The target is Xenoxin-2 from Xenopus laevis.

Target sequence: LKCVNLQANGIKMTQECAKEDNKCLTLRSLKKTLKFCASDRICKTMKIMSLPGEKITCCEGNMCNA

Starting nanobody, numbered sequentially: EVQLQESGGGLVQAGGSLRLSCAASGRTSYILSMGWFRQAPGKEREFVAEILMNKPVTYYADSVKGRFTISRDNAKNTVYLQMNSLKPEDTAVYYCAALSRFPNIEEYWGQGTQVTVSS

Structure prediction before any mutation:
């Protein structure tokens, strides 16, 4: 699986995900957007622990968080 | 920016108990969860247990449910894994992990502690 990796400092790249990472994740808030490879566990944890004003999207498919 | 220090591993007989500790230091205010993974020789690393830092939510691998308990000390930024009814198949290096929100969503890993369960 390939995902966009977008870091807090603005660096953006295409990332080949580790074996256990079956999703691409986007975290969007007023101040920043982050994107990275994620497992089902990390996707679930991020959604449960989201702060007010954060939106967490997890998708399947190569580069689906583009 | 988060450091994890594990302790409590060792050699124990089957049916025995061990308690692992993992102390977090550095930028601990942004830790979302902490947990334990293990890796036996020749096998892939596997999930064991996870606790969310600000919610009363825990997760366990099926292979350890009813035998292992994860807990945390709110004041010390420390999580514990109480391992009861240990089996030889629990033999592995146990790694502490922390999922942090800041500056990026990243997992930090400890160096691992060996747990050996003899028959």
């Amino acid at each position: 699986l390939k995902c966009v990796n977008l870091q807090a400092n603005g660096i953006k790249m295409t990332q080949e995900c580790a074996k256990e990472d079956n999703k691409c994740l986007t975290l969007r808030s007023l101040k920043k957007t982050l994107k990275f490879c994620a497992s089902d566990r990390i996707c679930k944890t991020m959604k449960i622990m989201s702060l007010p004003g954060e939106k967490i999207t997890c998708c399947e498919g190569n580069m689906c968080n583009a | 920016e988060v450091q994890l220090q594990e302790s409590g591993g060792g050699l124990v007989q089957a049916g025995g108990s061990l308690r692992l500790s993992c102390a977090a230091s550095g930028r601990t205010s942004y830790i979302l969860s902490m947990g334990w993974f293990r890796q036996a020789p020749g096998k892939e690393r596997e999930f064991v247990a996870e606790i969310l830092m600000n919610k009363p939510v825990t997760y366990y691998a099926d292979s350890v449910k009813g035998r292992f308990t994860i807990s945390r000390d709110n004041a010390k930024n420390t999580v514990y894994l109480q391992m009861n009814s240990l089996k030889p198949e629990d033999t592995a290096v146990y790694y502490c992990a922390a999922l942090s929100r800041f500056p990026n969503i990243e997992e930090y890993w400890g160096q691992g502690t060996q747990v050996t369960v003899s028959s």

All structures and binding outcomes here are computed predictions, not measurements.

The first mutant combines K55->Q, R101->I and N104->W, and is expected to reduce affinity. In the parent sequence, K55 lies against target I48 and M49. R101 touches target L51, hydrogen-bonds to the M49 backbone and forms a salt bridge with E54, while N104 meets target Q7 and bonds to the A8 backbone. The mutant has no reliable docked structure, so no single replacement can be blamed.

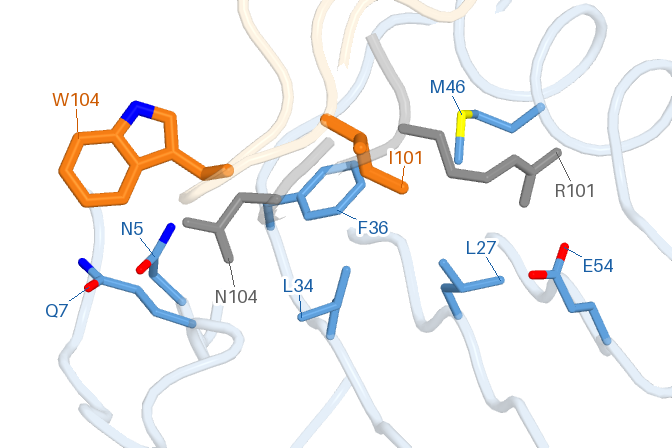
R101->I and N104->W near target Q7, L34 and E54, with old side chains gray, new ones orange and target residues blue. Each close-up shows one of several predicted models, with close polar atoms joined by dashes; a bond that most other predictions lack is treated as absent in the text.

With R101->L alone, the predicted effect is negative. Leucine can neither pair with target E54 nor donate a side-chain hydrogen bond to the M49 backbone. The placement becomes uncertain, suggesting that hydrophobic bulk cannot substitute for arginine's polar tip.

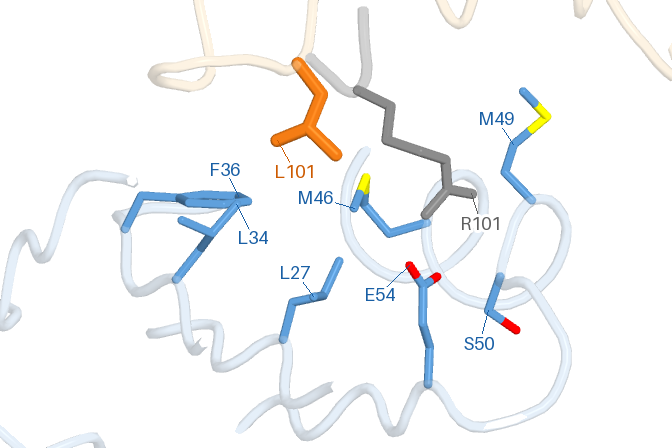
R101->L near target M49 and E54.

L32->M with L52->R is predicted to be harmful. Both leucines cover hydrophobic parts of the target helix, L32 at M46 and M49, and L52 at I48 and M49. Putting a charge there may be costly, but no clear binding mode emerges to check this.

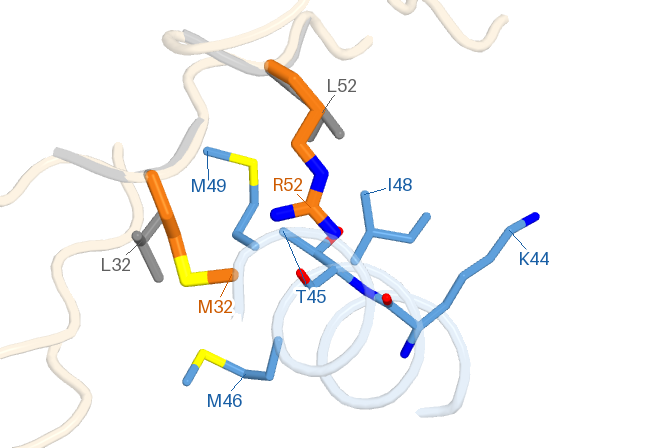
L32->M and L52->R laid onto the parent's pose, near target M46, I48 and M49.

Combining L99->R, N104->T and I105->V is expected to reduce affinity. L99 normally rests on target T45, and I105 on target L34, F36 and M46. The mutant adds charge at one nonpolar contact, trims another and removes the amide beside target A8. Its docking is too uncertain to separate these effects.

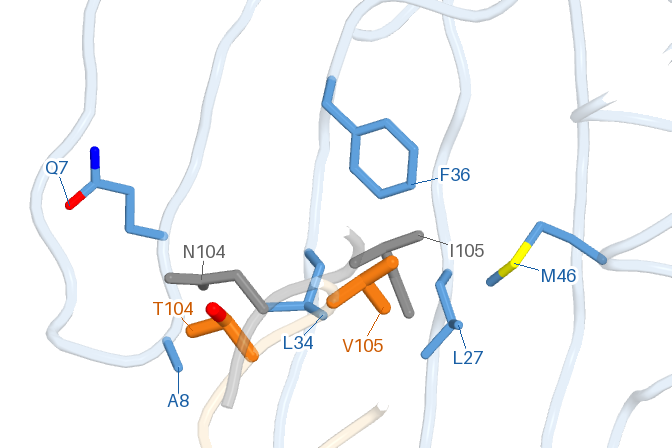
N104->T and I105->V near target A8, L34 and F36.

For S33->Y, the predicted effect is negative. The small CDR1 serine only grazes target T45, and the tyrosine version finds no dependable placement, perhaps because there is no room for a ring.

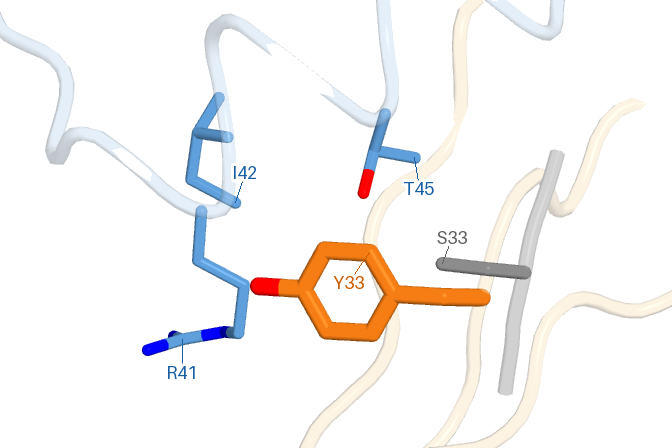
S33->Y near target R41, I42 and T45.

E50->N with Y59->W, both in CDR2, is expected to enhance affinity. N50 gives up glutamate's salt bridge to target R41 but hydrogen-bonds to both R41 and T45. Where tyrosine covered only target K44, the larger tryptophan also spans R41 and T45. Nearby, binder S33 gains a hydrogen bond to target R41, L99 reaches target I42, and K55 trades packing against target I48 for a bond to its backbone. The pair seems to fit the helix more closely, and this becomes the parent sequence.

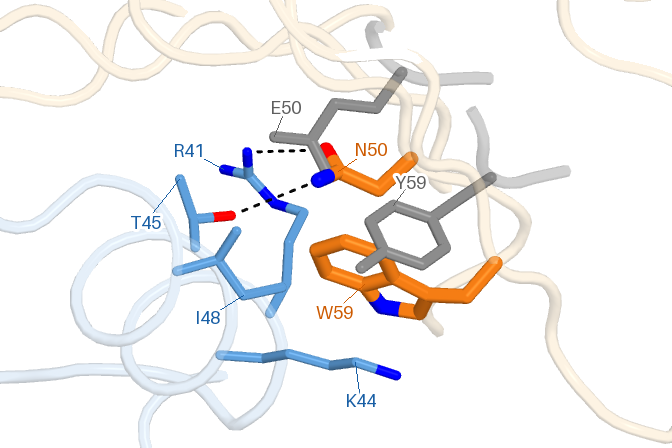
E50->N and Y59->W near target R41, K44 and T45.

The reversion W59->Y, together with N104->S, is predicted to be harmful. Tyrosine only brushes target K44 and I48, and serine loses asparagine's hold on target Q7 and A8. Binder S33 and N50 also lose their hydrogen bonds to the helix, so the larger ring may support its neighbours, though position 104 could contribute to the decline.

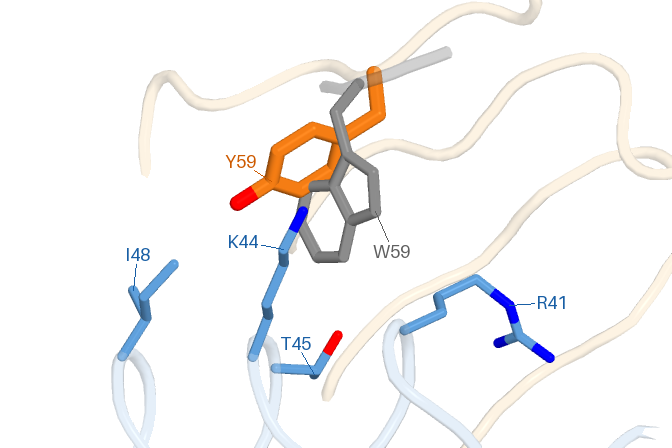
W59->Y near target R41, K44, T45 and I48.

R101->F plus N104->T is expected to reduce affinity sharply. These CDR3 replacements remove the charge facing target E54 and the amide bonded to target A8, and no credible complex is found. Losing both polar anchors is a plausible cause.

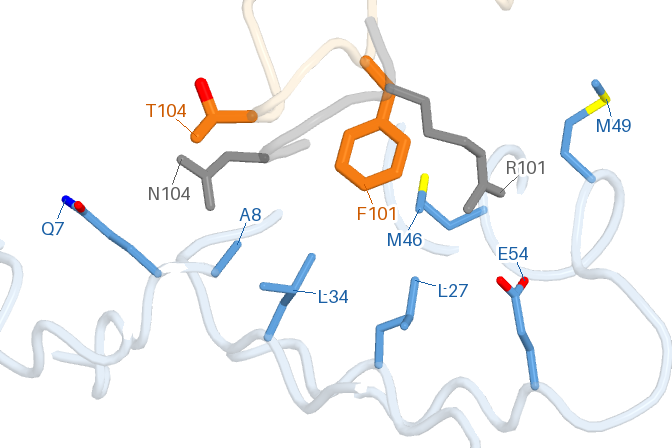
R101->F and N104->T near target A8, M49 and E54.

On its own, I105->V is predicted to be harmless, with little change either way. Valine still meets target F36 and M46 but no longer reaches L34, and binder R101 loses its bond to the target M49 backbone. A smaller hydrophobe apparently suffices, though the parent sequence keeps isoleucine.

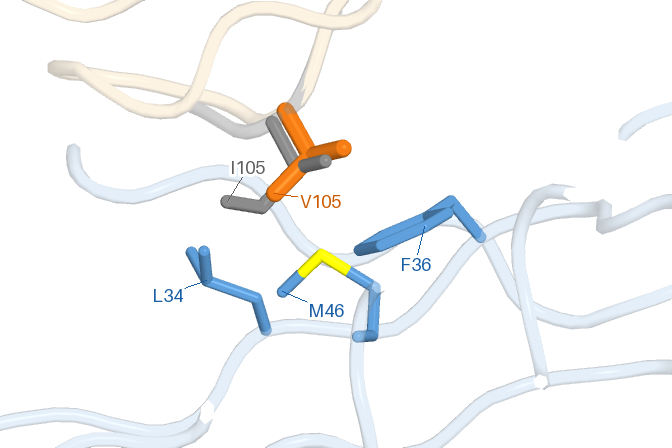
I105->V near target L34, F36 and M46.

When Y30->G accompanies the reversion N50->E, the predicted effect is negative. Glutamate restores the salt bridge to target R41, yet binder S33 and W59 lose contact with that arginine, and K55 loses its bond to the target I48 backbone. Neutral asparagine may suit this cluster better. Position 30 makes no lasting target contact in either form, but glycine could still loosen CDR1.

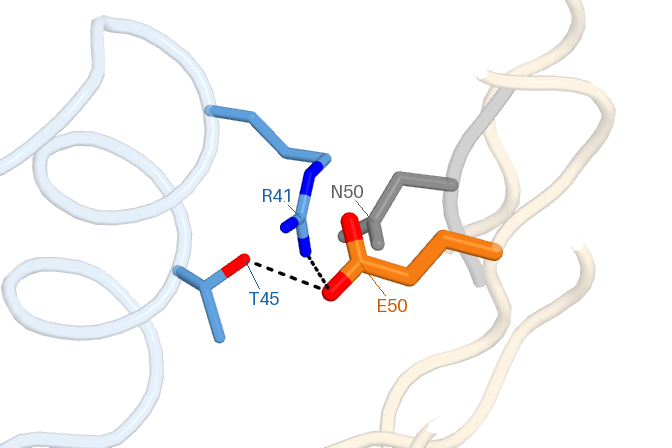
N50->E near target R41 and T45.

L99->W is predicted to be very harmful. Leucine nestles against target I42, T45 and M46, whereas the tryptophan mutant cannot be docked with confidence. The indole is probably too large for this spot.

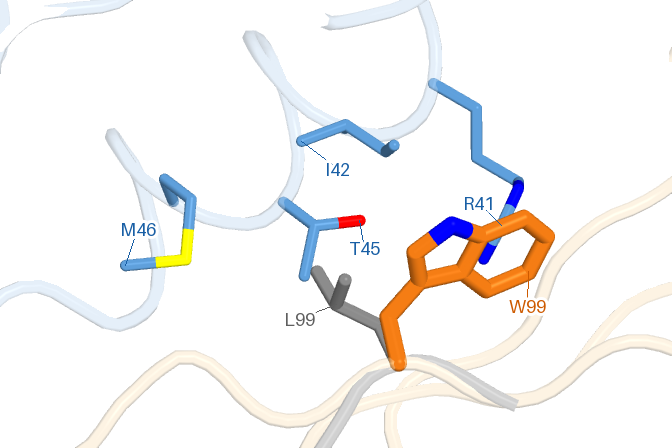
L99->W laid onto the parent's pose, near target I42, T45 and M46.

Together, L32->M, S33->Q and A97->L are expected to reduce affinity greatly. L32 covers target M46 and M49, S33 bonds to target R41, and A97 just reaches that same arginine. Enlarging both small residues may crowd R41, although no trustworthy structure shows it.

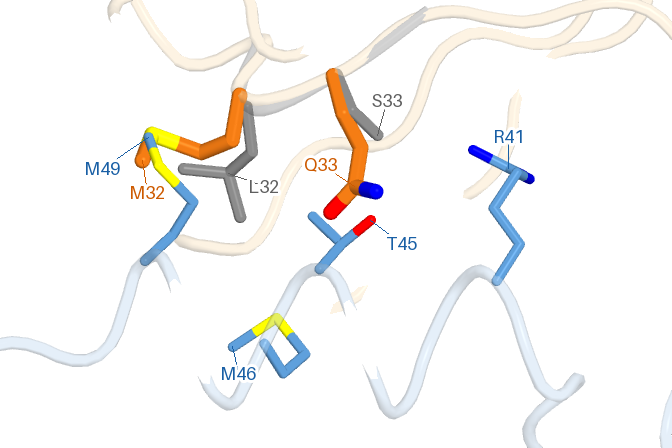
L32->M and S33->Q laid onto the parent's pose, near target R41, M46 and M49.

For R101->I, N104->I and E107->T, the predicted effect is strongly negative. Removing E107 should relieve repulsion from target D21, but it also sacrifices a salt bridge to target R41. The side chains that bond to target E54 and A8 go too, and the binding mode is unresolved.

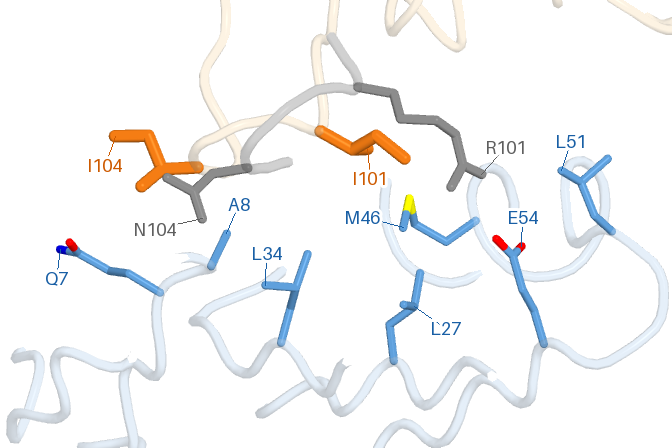
R101->I and N104->I near target A8, L51 and E54.

P103->D is predicted to be helpful. Proline only skims target A8, K32 and L34, while the aspartate version makes a backbone hydrogen bond with target K32. Replacing the rigid ring may let CDR3 settle differently, and a negative charge is reasonable near lysine, though no salt bridge appears. Binder L32 and R101 both lose contact with target M49, but the mutant becomes the parent sequence.

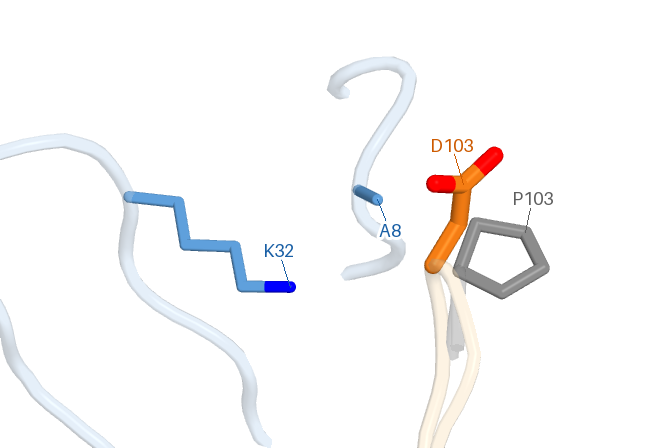
P103->D near target A8 and K32.

The combination of L32->I, F102->T and I105->V is expected to enhance affinity. At binder position 32, contact shifts from target M46 to T45 and M49. T102, like the phenylalanine, hardly meets target K32, and V105 retains target F36 and M46, while N104 slips off target Q7. Valine was neutral earlier, so the other replacements may matter more, but neither is isolated. All three enter the parent sequence.

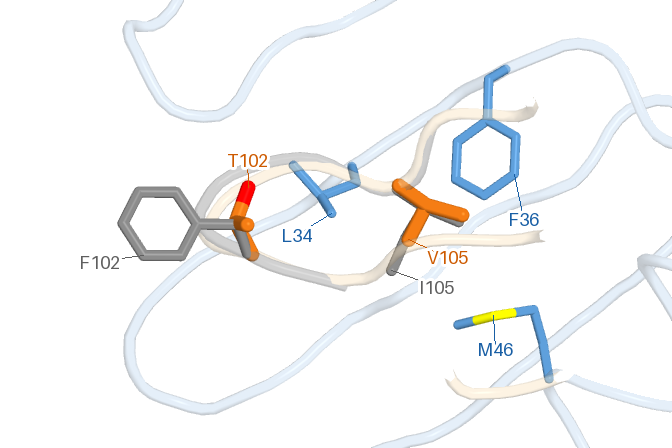
F102->T and I105->V near target L34, F36 and M46.

With L52->P, affinity is expected to fall. Leucine spans target T45, I48 and M49, but proline keeps only M49. Binder S33 and K55 lose their hydrogen bonds, and framework R45 loses packing against target E20. Proline probably covers too little surface and may also distort CDR2.

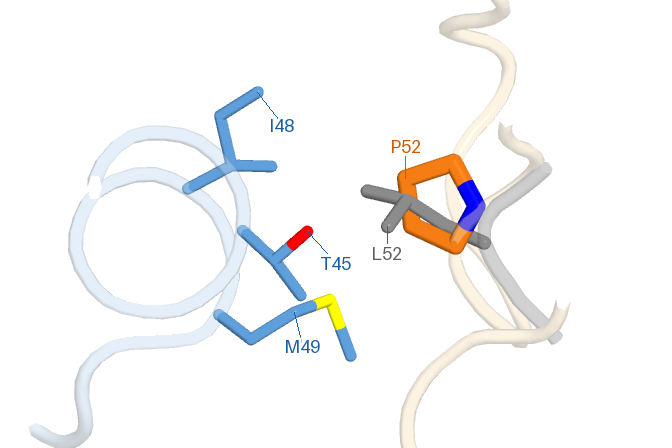
L52->P near target T45, I48 and M49.

L52->W paired with A97->R is predicted to be very harmful. Tryptophan adds bulk where leucine already fits the helix, and arginine brings a large positive group near target R41. Crowding or repulsion could be responsible, but the docking is too unreliable to tell.

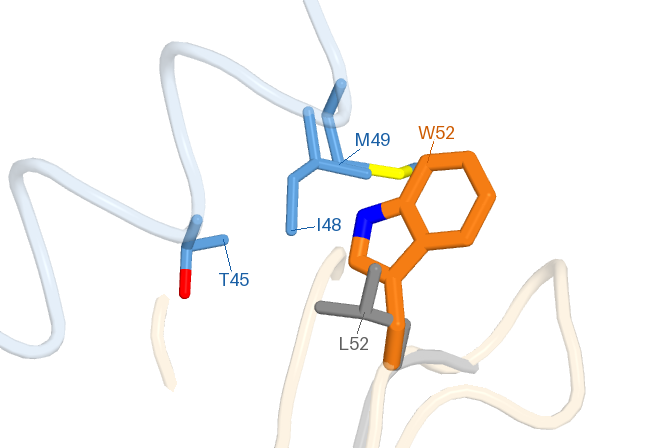
L52->W laid onto the parent's pose, near target T45, I48 and M49.

Making K55->I, R101->H and N104->M is expected to reduce affinity severely. The original residues bond to the target's I48 backbone, E54 side chain and A8 backbone, respectively. Isoleucine and methionine are nonpolar, and histidine is shorter than arginine and mostly uncharged, which may explain why no convincing complex forms.

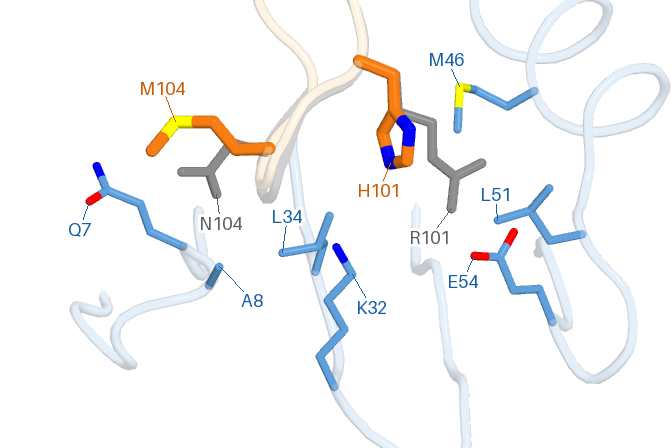
R101->H and N104->M laid onto the parent's pose, near target A8, L51 and E54.

The best design carries L32->I, E50->N, Y59->W, F102->T, P103->D and I105->V. It has a confidently modelled interface and is predicted to bind far better than the starting nanobody.

Final sequence: EVQLQESGGGLVQAGGSLRLSCAASGRTSYIISMGWFRQAPGKEREFVANILMNKPVTWYADSVKGRFTISRDNAKNTVYLQMNSLKPEDTAVYYCAALSRTDNVEEYWGQGTQVTVSS

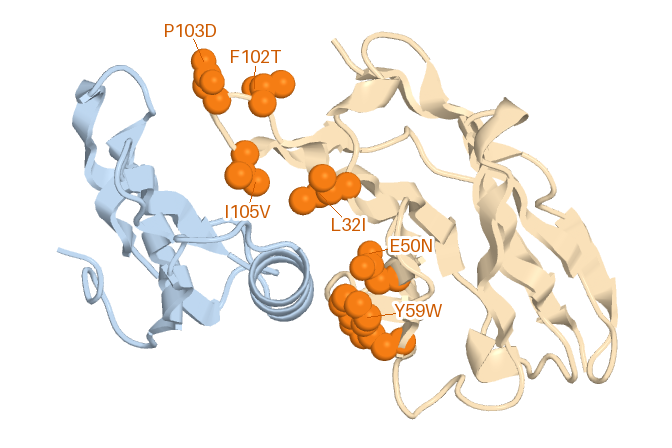
The final complex, with the target pale blue, the binder pale orange and side chains that differ from the start as orange spheres.

The predictions favor a binder that closely surrounds the target helix from R41 to M49. Around target R41, that means small S33, neutral N50 and broad W59, supported by framework F37 and F47 and a salt bridge from E107. The nonpolar surface calls for medium aliphatic side chains: I32, L52 and L99 along the helix, and valine or isoleucine at 105 against target F36 and M46.

At the edges, the predictions favor polar anchors: R101 for target E54, K55 and N104 for the target backbone at I48 and A8, and aspartate over proline at 103 beside target K32. Framework R45 adds a salt bridge to target E20. Avoid large rings at 33 and 99, proline at 52 and loss of the arginine at 101. Bulk or positive charge at 52 and 97 also looks unfavorable, though that evidence comes only from combined replacements.